Reading an antibody interface with a YdhG-like domain-containing protein

The surface that this antibody Fv covers on its target, a YdhG-like domain-containing protein, is mostly helical. It brings together a helix near the N-terminus, helical segments near the C-terminus and neighboring loops, and it mixes hydrophobic side chains with charged ones, most of them acidic. Every structure and binding outcome described here is a computational prediction, not a measurement.

Target sequence: MDTNDIHDIDAAIKEIVDTLHPDARYLPKYGGEVIAPDPDSDKTFVGGIYAYDGYVSLELSKGATFDDPSARLEGKGKARRHLKFQSAQEVADKDAAFYLRQALADYL

Starting design: VH: QVQLVQSGAEVKKPGSSVKVSCKASGGTYGTNVVHWVRQAPGQGLEWIGRINLSRGTTNYNQKFKGRATITADKSTSTAYMELSSLRSEDTAVYYCARLFVSKYKDTIYWGQGTLVTVSS VL: QIQLTQSPSSLSASVGDRVTITCSASSSVFFLYWYQQKPGKAPKAWIYYTSILQSGVPSRFSGSGSGTDYTLTISSLQPEDFATYYCQQGGGSSWTFGGGTKVEIK

Backbone model:
Amino acid sequence: MDTNDIHDIDAAIKEIVDTLHPDARYLPKYGGEVIAPDPDSDKTFVGGIYAYDGYVSLELSKGATFDDPSARLEGKGKARRHLKFQSAQEVADKDAAFYLRQALADYL
Amino acid sequence: QVQLVQSGAEVKKPGSSVKVSCKASGGTYGTNVVHWVRQAPGQGLEWIGRINLSRGTTNYNQKFKGRATITADKSTSTAYMELSSLRSEDTAVYYCARLFVSKYKDTIYWGQGTLVTVSS
Amino acid sequence: QIQLTQSPSSLSASVGDRVTITCSASSSVFFLYWYQQKPGKAPKAWIYYTSILQSGVPSRFSGSGSGTDYTLTISSLQPEDFATYYCQQGGGSSWTFGGGTKVEIK
């Protein structure tokens, strides 16, 4: 996966986040960026964006609690779930906005 | 049902200022973001800027930076847009638009519009 | 700043015709939004995230596209579809509108 594909996926996710909550920040942590919804806190995160070989992962810190009627969330952790993207089109196709809406709900 | 209600039409002289209000009623599920858009007679839509009602943070179309001021009163769920140094080309209908988010959908609601006429 | 060019600026078509409106961006965008505006009225949200119809929008409407090229299609034009349609790009931080496409029924 080249740098342009990663950049495009990152930008597509951030467009959704910025639509829902324009004051969200993206802070470098854990080898990627965490999504920090509170402009006054560097320690509160709803998820993160991480590039791997072959895909970008959108991590959702409380994803186990989300409605997931199409069973798109991946992961086996107690609380975390994620979506994997191989293209910016998949950000739309996997309905990332539906999950980001739930992740940001407490900050809207 | 969500409604955005704007202040009434205004007639202004060149060089003066105008302040338009936009009050939301209904639902508690919407985002705190209010956008301002204008439409000159017979013309298209032009974005002015936006505000986050809860934080007061703003972003402006560069064309209006220095003349437009967008503010909010969180307690009344009301946004304001003030445009200074008015010219005749500022004659337009001014709209507010606000994203309302539910668990399953996003919906942008528009106010009814406020006609601002700038004439000598 | 991204520029959005809509074409055509106006069109005239018969009831039952397939109508296609295009919106071209000066650089790649990820989502496009569409609004319907009738004379004397505020715009209404019509299509969001490129292809998702707003509640109450008839299924004869569809949106598609990626990168710089996006379309709104009406599969069988109806008299109530007389309106101007605007495309818009941008999230919660800034917006850009296309110039609009006026659809007239013959």

Antibody residues carry H: for the heavy chain or L: for the light chain, and residues without a prefix belong to the target. Numbering is sequential along each chain and follows no antibody scheme. Each mutant is compared with its parent, the best design up to that point.

Mutant 1. L:F31N puts a small polar amide in place of a phenylalanine in CDR-L1, the light chain's first binding loop. In the parent, the ring lies against Ala12, Glu15, Ile16 and Ala92. The mutant shows a large loss in predicted affinity, and the parent stays. No reliable placement on the target is found, so the asparagine's contacts cannot be read. Most likely it is too small and polar to cover the largely hydrophobic patch under the ring.

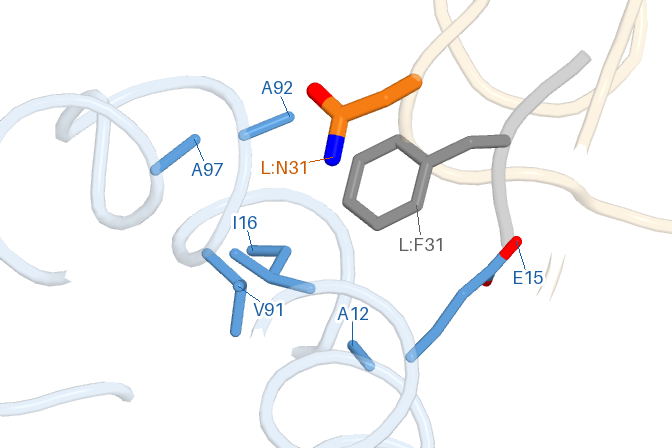
Close-up of L:F31N with Ala12, Glu15, Ile16 and Ala92, showing the old side chain in gray, the new one in orange and target residues in blue. Dashes in these pictures mark polar contacts in a single prediction; the description keeps to bonds found in a majority of the models.

Mutant 2. H:K103S shortens a CDR-H3 lysine that forms a salt bridge with Asp67 and a backbone hydrogen bond with Arg101. It seems that this mutation, placed in the parent, is strongly unfavorable to predicted binding, and it is dropped. Again the arrangement of the complex becomes uncertain. Serine could in principle preserve a backbone bond, so the likelier problem is the loss of the length and positive charge needed to engage Asp67.

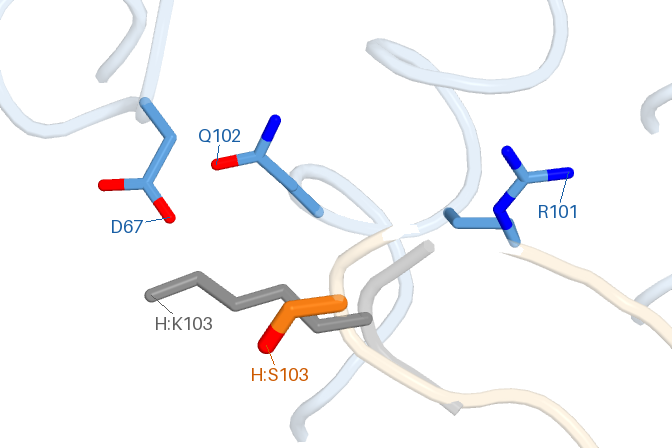
Close-up of H:K103S with Asp67, Arg101 and Gln102.

Mutant 3. H:I108Y places an aromatic ring at the end of CDR-H3, where the isoleucine has no consistent contact with the target. The predicted effect is favorable for binding, and this mutant becomes the parent. The tyrosine makes no lasting contact either. Elsewhere, L:Tyr33 gains a hydrogen bond to Glu15, while L:Phe30 loses touch with Ala88. The larger residue may adjust the loop or the pairing of the two chains, but its own contacts do not explain the gain.

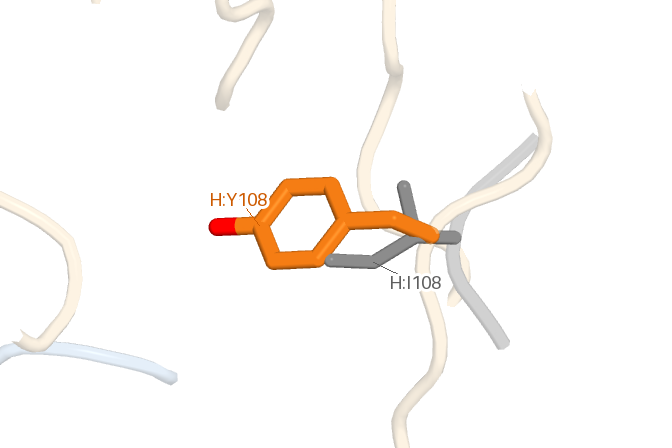
Close-up of H:I108Y, with no target residue near enough to be drawn.

Mutant 4. L:F31Y+L:Y48L adds a hydroxyl to the ring over Ala12, Glu15, Ile16 and Ala92, and replaces a framework tyrosine that only grazes Arg101. Predicted affinity falls steeply, so neither mutation is kept. L:Tyr31 holds the N-terminal helix but loses Ala92, and L:Leu48 has no stable partner on the target. L:Tyr49 also leaves Ile16, H:Asp106 leaves Leu20, and a hydrogen bond to Asp23 passes from H:Ser54 to H:Thr57. Such scattered changes suggest a shift in how the antibody sits, although this pair alone cannot tell us which mutation is responsible.

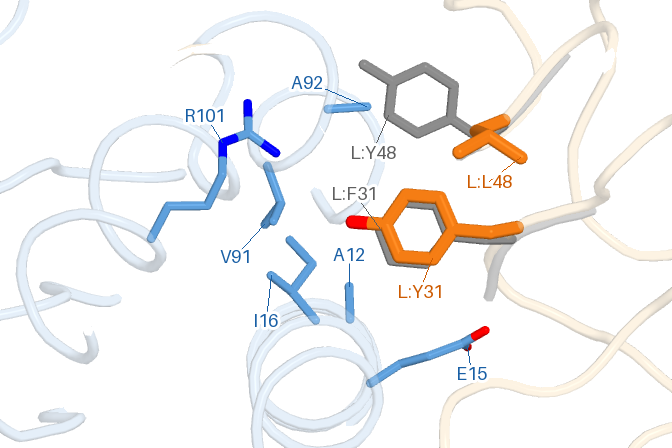
Close-up of L:F31Y+L:Y48L with Ala12, Glu15, Ile16, Ala92 and Arg101.

Mutant 5. H:Y104D+H:D106G changes two CDR-H3 residues. In the parent, H:Tyr104 rests against Phe98, while H:Asp106 touches Leu20 and forms a salt bridge with Arg101. The pair appears highly unfavorable to modelled binding, and the parent is retained. H:Asp104 only brushes Phe98 and Arg101, and H:Gly106 scarcely reaches Arg101. Aromatic packing and a charge pair disappear together, and either could account for the loss. Moving the acid two places along the loop does not recreate the salt bridge.

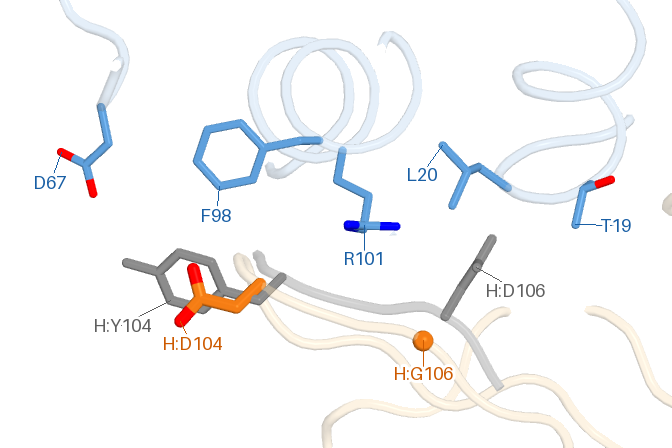
Close-up of H:Y104D+H:D106G with Leu20, Asp67, Phe98 and Arg101.

Mutant 6. H:N52H+L:G91P replaces a CDR-H2 asparagine that touches Pro22 and hydrogen bonds to Asp23, along with a CDR-L3 glycine in faint contact with Glu15 and Thr19. The computed effect on binding is favorable, and both mutations enter the parent. L:Pro91 now sits against Asp18, whereas H:His52 only skims His21, Asp23 and Tyr107. H:Thr31 meets Leu108, H:Asn32 hydrogen bonds to that residue's backbone, and H:Arg50 meets Pro22. The hydrogen bonds from H:Ser54 to Asp23 and from L:Tyr33 to Glu15 are lost. Proline may help by adding surface and stiffening its loop, but its contribution is not separated from the histidine's.

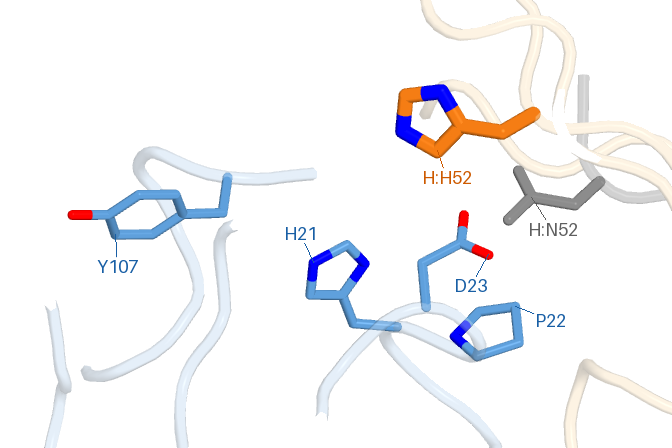
Close-up of H:N52H with His21, Pro22, Asp23 and Tyr107.

Mutant 7. H:K103S+L:L32I revisits the lysine, which in this parent lies along Phe98 and Gln102 as well as engaging Asp67 and Arg101. The second mutation is a conservative swap at a CDR-L1 leucine with no regular target contact. The result is a large loss of predicted affinity, and the pair is discarded. The complex is too uncertain to assign contacts. Since H:K103S alone behaves this way in mutant 2, it is probably sufficient here, and we learn little about L:Ile32.

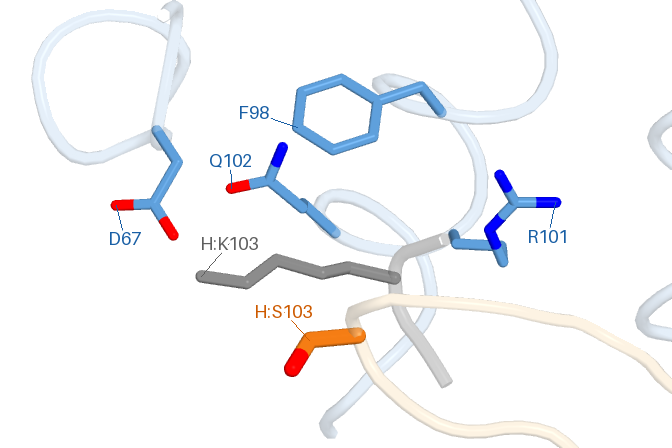
Close-up of H:K103S with Asp67, Phe98, Arg101 and Gln102.

Mutant 8. H:N32V puts a branched hydrophobic side chain in CDR-H1, where asparagine hydrogen bonds to the backbone of Leu108. In this parent, it seems strongly unfavorable to predicted binding and is not kept. Valine touches Leu108, but its side chain cannot form the bond. H:Thr31 loses Leu108, and H:Arg50 loses both Pro22 and its salt bridge with Asp23. New contacts of H:His52 with Pro22 and H:Asp106 with Arg101 apparently do not compensate. The cost may lie in disturbing the neighboring residues as much as in the missing bond.

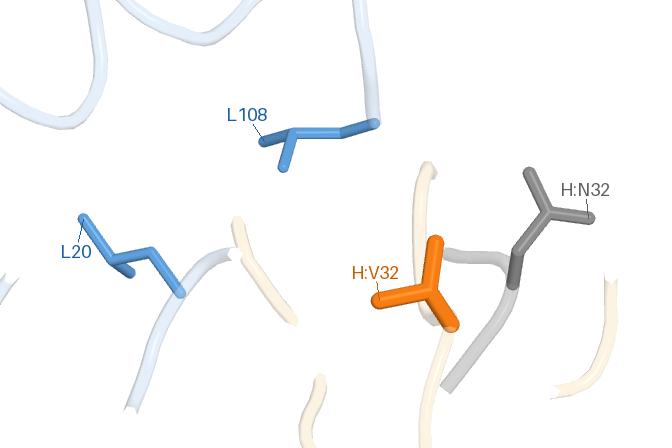
Close-up of H:N32V with Leu20 and Leu108.

Mutant 9. H:K105D+L:F31K reverses the charge of a CDR-H3 residue at the fringe of Arg101, and puts lysine in place of the ring covering Ala12, Glu15 and Ile16. The expected effect is very unfavorable for binding, leaving the parent unchanged. No dependable bound arrangement emerges. Glu15 might look like a partner for lysine, but a flexible, charged side chain is probably a poor substitute for a flat nonpolar one. An acid at H:105 may add to the damage on this acidic surface.

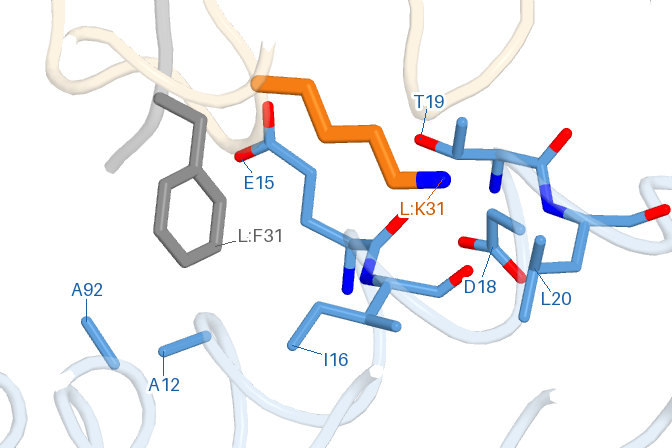
Close-up of L:F31K, with the mutant laid onto the parent's pose, near Ala12, Glu15, Ile16 and Ala92.

Mutant 10. H:V101Y+L:S93Y enlarges a CDR-H3 valine nestled among Leu20, Arg101 and Leu108, and a CDR-L3 serine that lightly touches Asp18 and Pro22. The mutant suffers a large drop in computed affinity and is set aside. H:Tyr101 keeps the valine's partners, L:Tyr93 lies against Asp18 and Pro22, and H:Tyr104 gains a hydrogen bond to Asp67. However, H:Asn32 loses its bond to Leu108, and H:Lys103 leaves Phe98. Crowding is plausible, but the contacts do not clearly explain so large a drop.

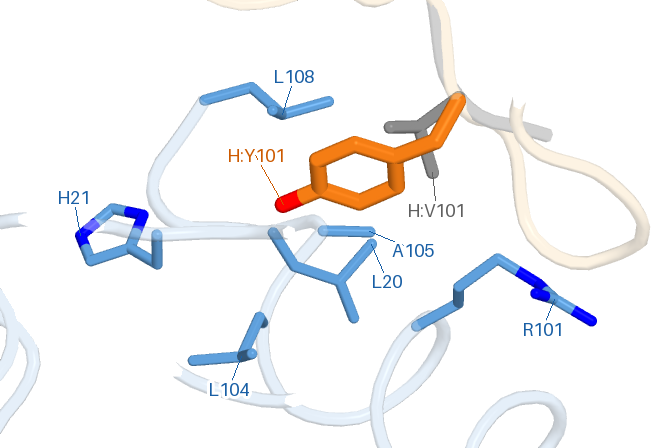
Close-up of H:V101Y with Leu20, Arg101, Leu104, Ala105 and Leu108.

Mutant 11. H:H52N+H:K105S restores asparagine where histidine skims His21, Asp23 and Tyr107, and shortens the lysine at the edge of Arg101. Placed in the parent, the pair appears favorable to predicted binding, and both mutations are carried forward. H:Asn52 regains its hydrogen bond to Asp23, H:Ser105 remains marginal to Arg101, and H:Asn32 loses its bond to Leu108. The gain could reflect the recovered bond, less repulsion near the positive Arg101, or both. It also hints that the histidine is only a passenger in mutant 6.

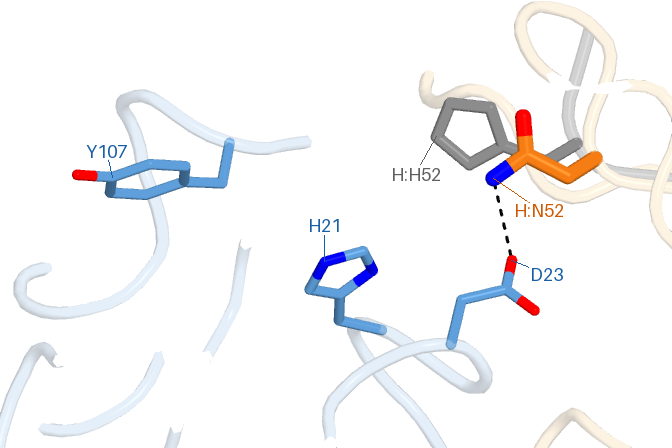
Close-up of H:H52N with His21, Asp23 and Tyr107.

Mutant 12. L:F31Y now appears alone, adding a hydroxyl to the ring that covers Ala12, Glu15 and Ile16. Its modelled effect is sharply unfavorable for binding, so phenylalanine stays. Tyrosine retains Glu15 and Ile16 but loses Ala12. The site probably has little room for the hydroxyl, or no partner to repay the cost of burying it. A need for a nonpolar ring would fit the asparagine and lysine results too, and this mutation could by itself account for mutant 4.

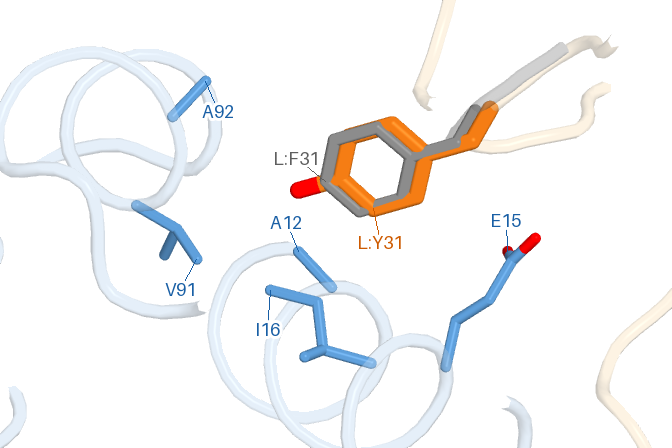
Close-up of L:F31Y with Ala12, Glu15, Ile16, Val91 and Ala92.

Mutant 13. L:Y49D+L:G90S puts an acid in place of the CDR-L2 tyrosine lying on Ile16 and Ala97, and adds a side chain to a CDR-L3 glycine that just reaches Glu15 and Thr19. Predicted affinity is much lower, and the parent stands. The antibody can no longer be placed with confidence. Aspartate is probably ill suited to the tyrosine's hydrophobic partners, while serine may crowd or reshape its loop. The two effects cannot be separated here.

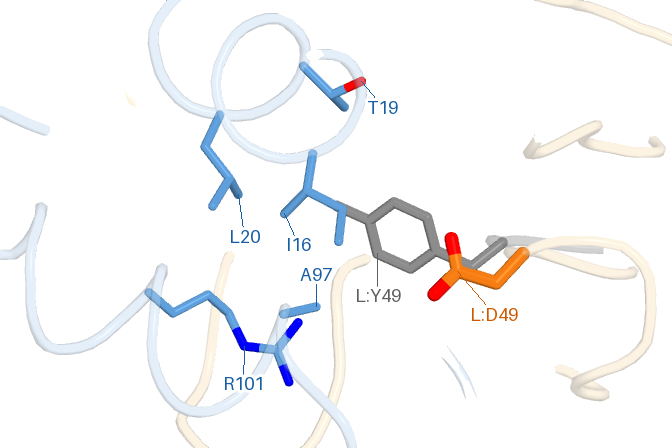
Close-up of L:Y49D with Ile16, Thr19, Leu20, Ala97 and Arg101.

Mutant 14. H:K103G+L:F30S removes the lysine side chain that engages Asp67, Phe98 and Gln102, and the CDR-L1 ring that spans Asp8, Ala11 and Ala12. Together they seem severely unfavorable to computed binding, and neither is adopted. H:Gly103 has only glancing contact with Phe98 and Arg101, with no salt bridge or backbone bond, and L:Ser30 touches Ala12 and Glu15. H:Leu99 gains Thr19, but H:Val101 leaves Leu20 and Leu108, and H:Thr31 also leaves Leu108. Losing the lysine probably explains much of this, so the ring's own share remains uncertain.

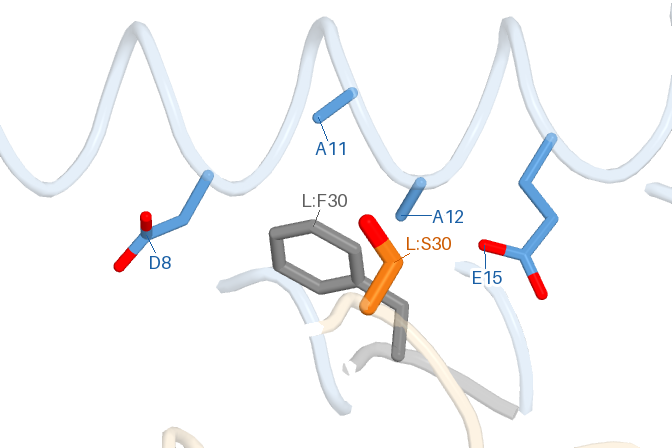
Close-up of L:F30S with Asp8, Ala11, Ala12 and Glu15.

Mutant 15. H:V101A+H:S105K trims the valine among Leu20, Arg101 and Leu108, and returns lysine to the position where serine grazes Arg101. The predicted effect is strongly unfavorable for binding, and the parent is kept. Alanine hardly reaches the valine's partners, while lysine stays peripheral. Because earlier parents tolerate H:Lys105, lost packing at H:101 is the likelier main cause, though the returning charge may contribute.

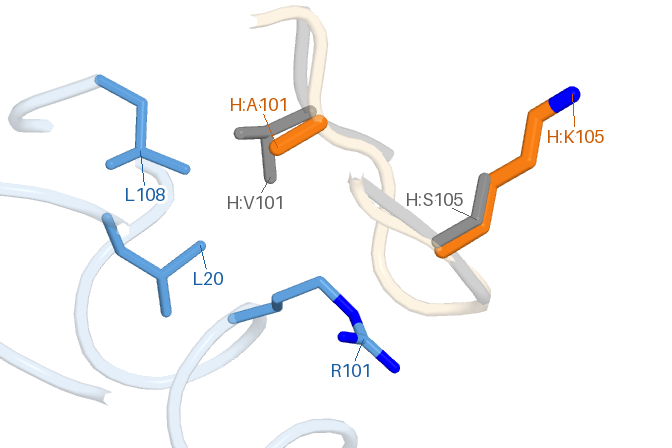
Close-up of H:V101A+H:S105K with Leu20, Arg101 and Leu108.

The best design overall is mutant 11, which differs from the start by H:K105S+H:I108Y+L:G91P. Its predicted binding is far better than that of the starting design, and its interface is modelled with confidence.

Final design: VH: QVQLVQSGAEVKKPGSSVKVSCKASGGTYGTNVVHWVRQAPGQGLEWIGRINLSRGTTNYNQKFKGRATITADKSTSTAYMELSSLRSEDTAVYYCARLFVSKYSDTYYWGQGTLVTVSS VL: QIQLTQSPSSLSASVGDRVTITCSASSSVFFLYWYQQKPGKAPKAWIYYTSILQSGVPSRFSGSGSGTDYTLTISSLQPEDFATYYCQQGPGSSWTFGGGTKVEIK

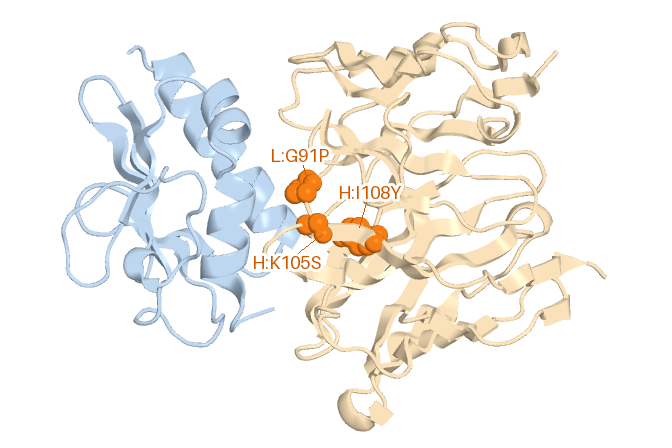
The whole final complex, with the target in pale blue, the binder in pale orange and the side chains that differ from the start as orange spheres.

On the light chain, the predictions favor aromatic cover for the target's N-terminal helix. The clearest preference is phenylalanine at L:31, over Ala12, Glu15 and Ile16, where even tyrosine is costly. L:Phe30 and L:Tyr49 extend that cover and appear worth preserving, although the evidence for each comes from a double mutant. Proline at L:91, against Asp18, belongs to a favored combination.

On the heavy chain, the predictions favor a long, positive side chain at H:103, where lysine pairs with Asp67. Paired mutations also support a compact hydrophobic valine at H:101 against Leu20 and Leu108, an aromatic ring at H:104 against Phe98, and an acid at H:106 for Arg101. Polar residues suit the target's acidic loops: H:Arg50, H:Asn52 and H:Thr57 engage Asp23, and H:Arg55 pairs with Asp40, though of these only H:52 is varied. Asparagine is preferred to valine at H:32, serine fits at H:105, and tyrosine at H:108 seems to help indirectly. For predicted binding, the changes to avoid are putting polar or charged groups on the hydrophobic patch around Ile16, shortening H:Lys103 and, less certainly, making H:Val101 much larger or smaller.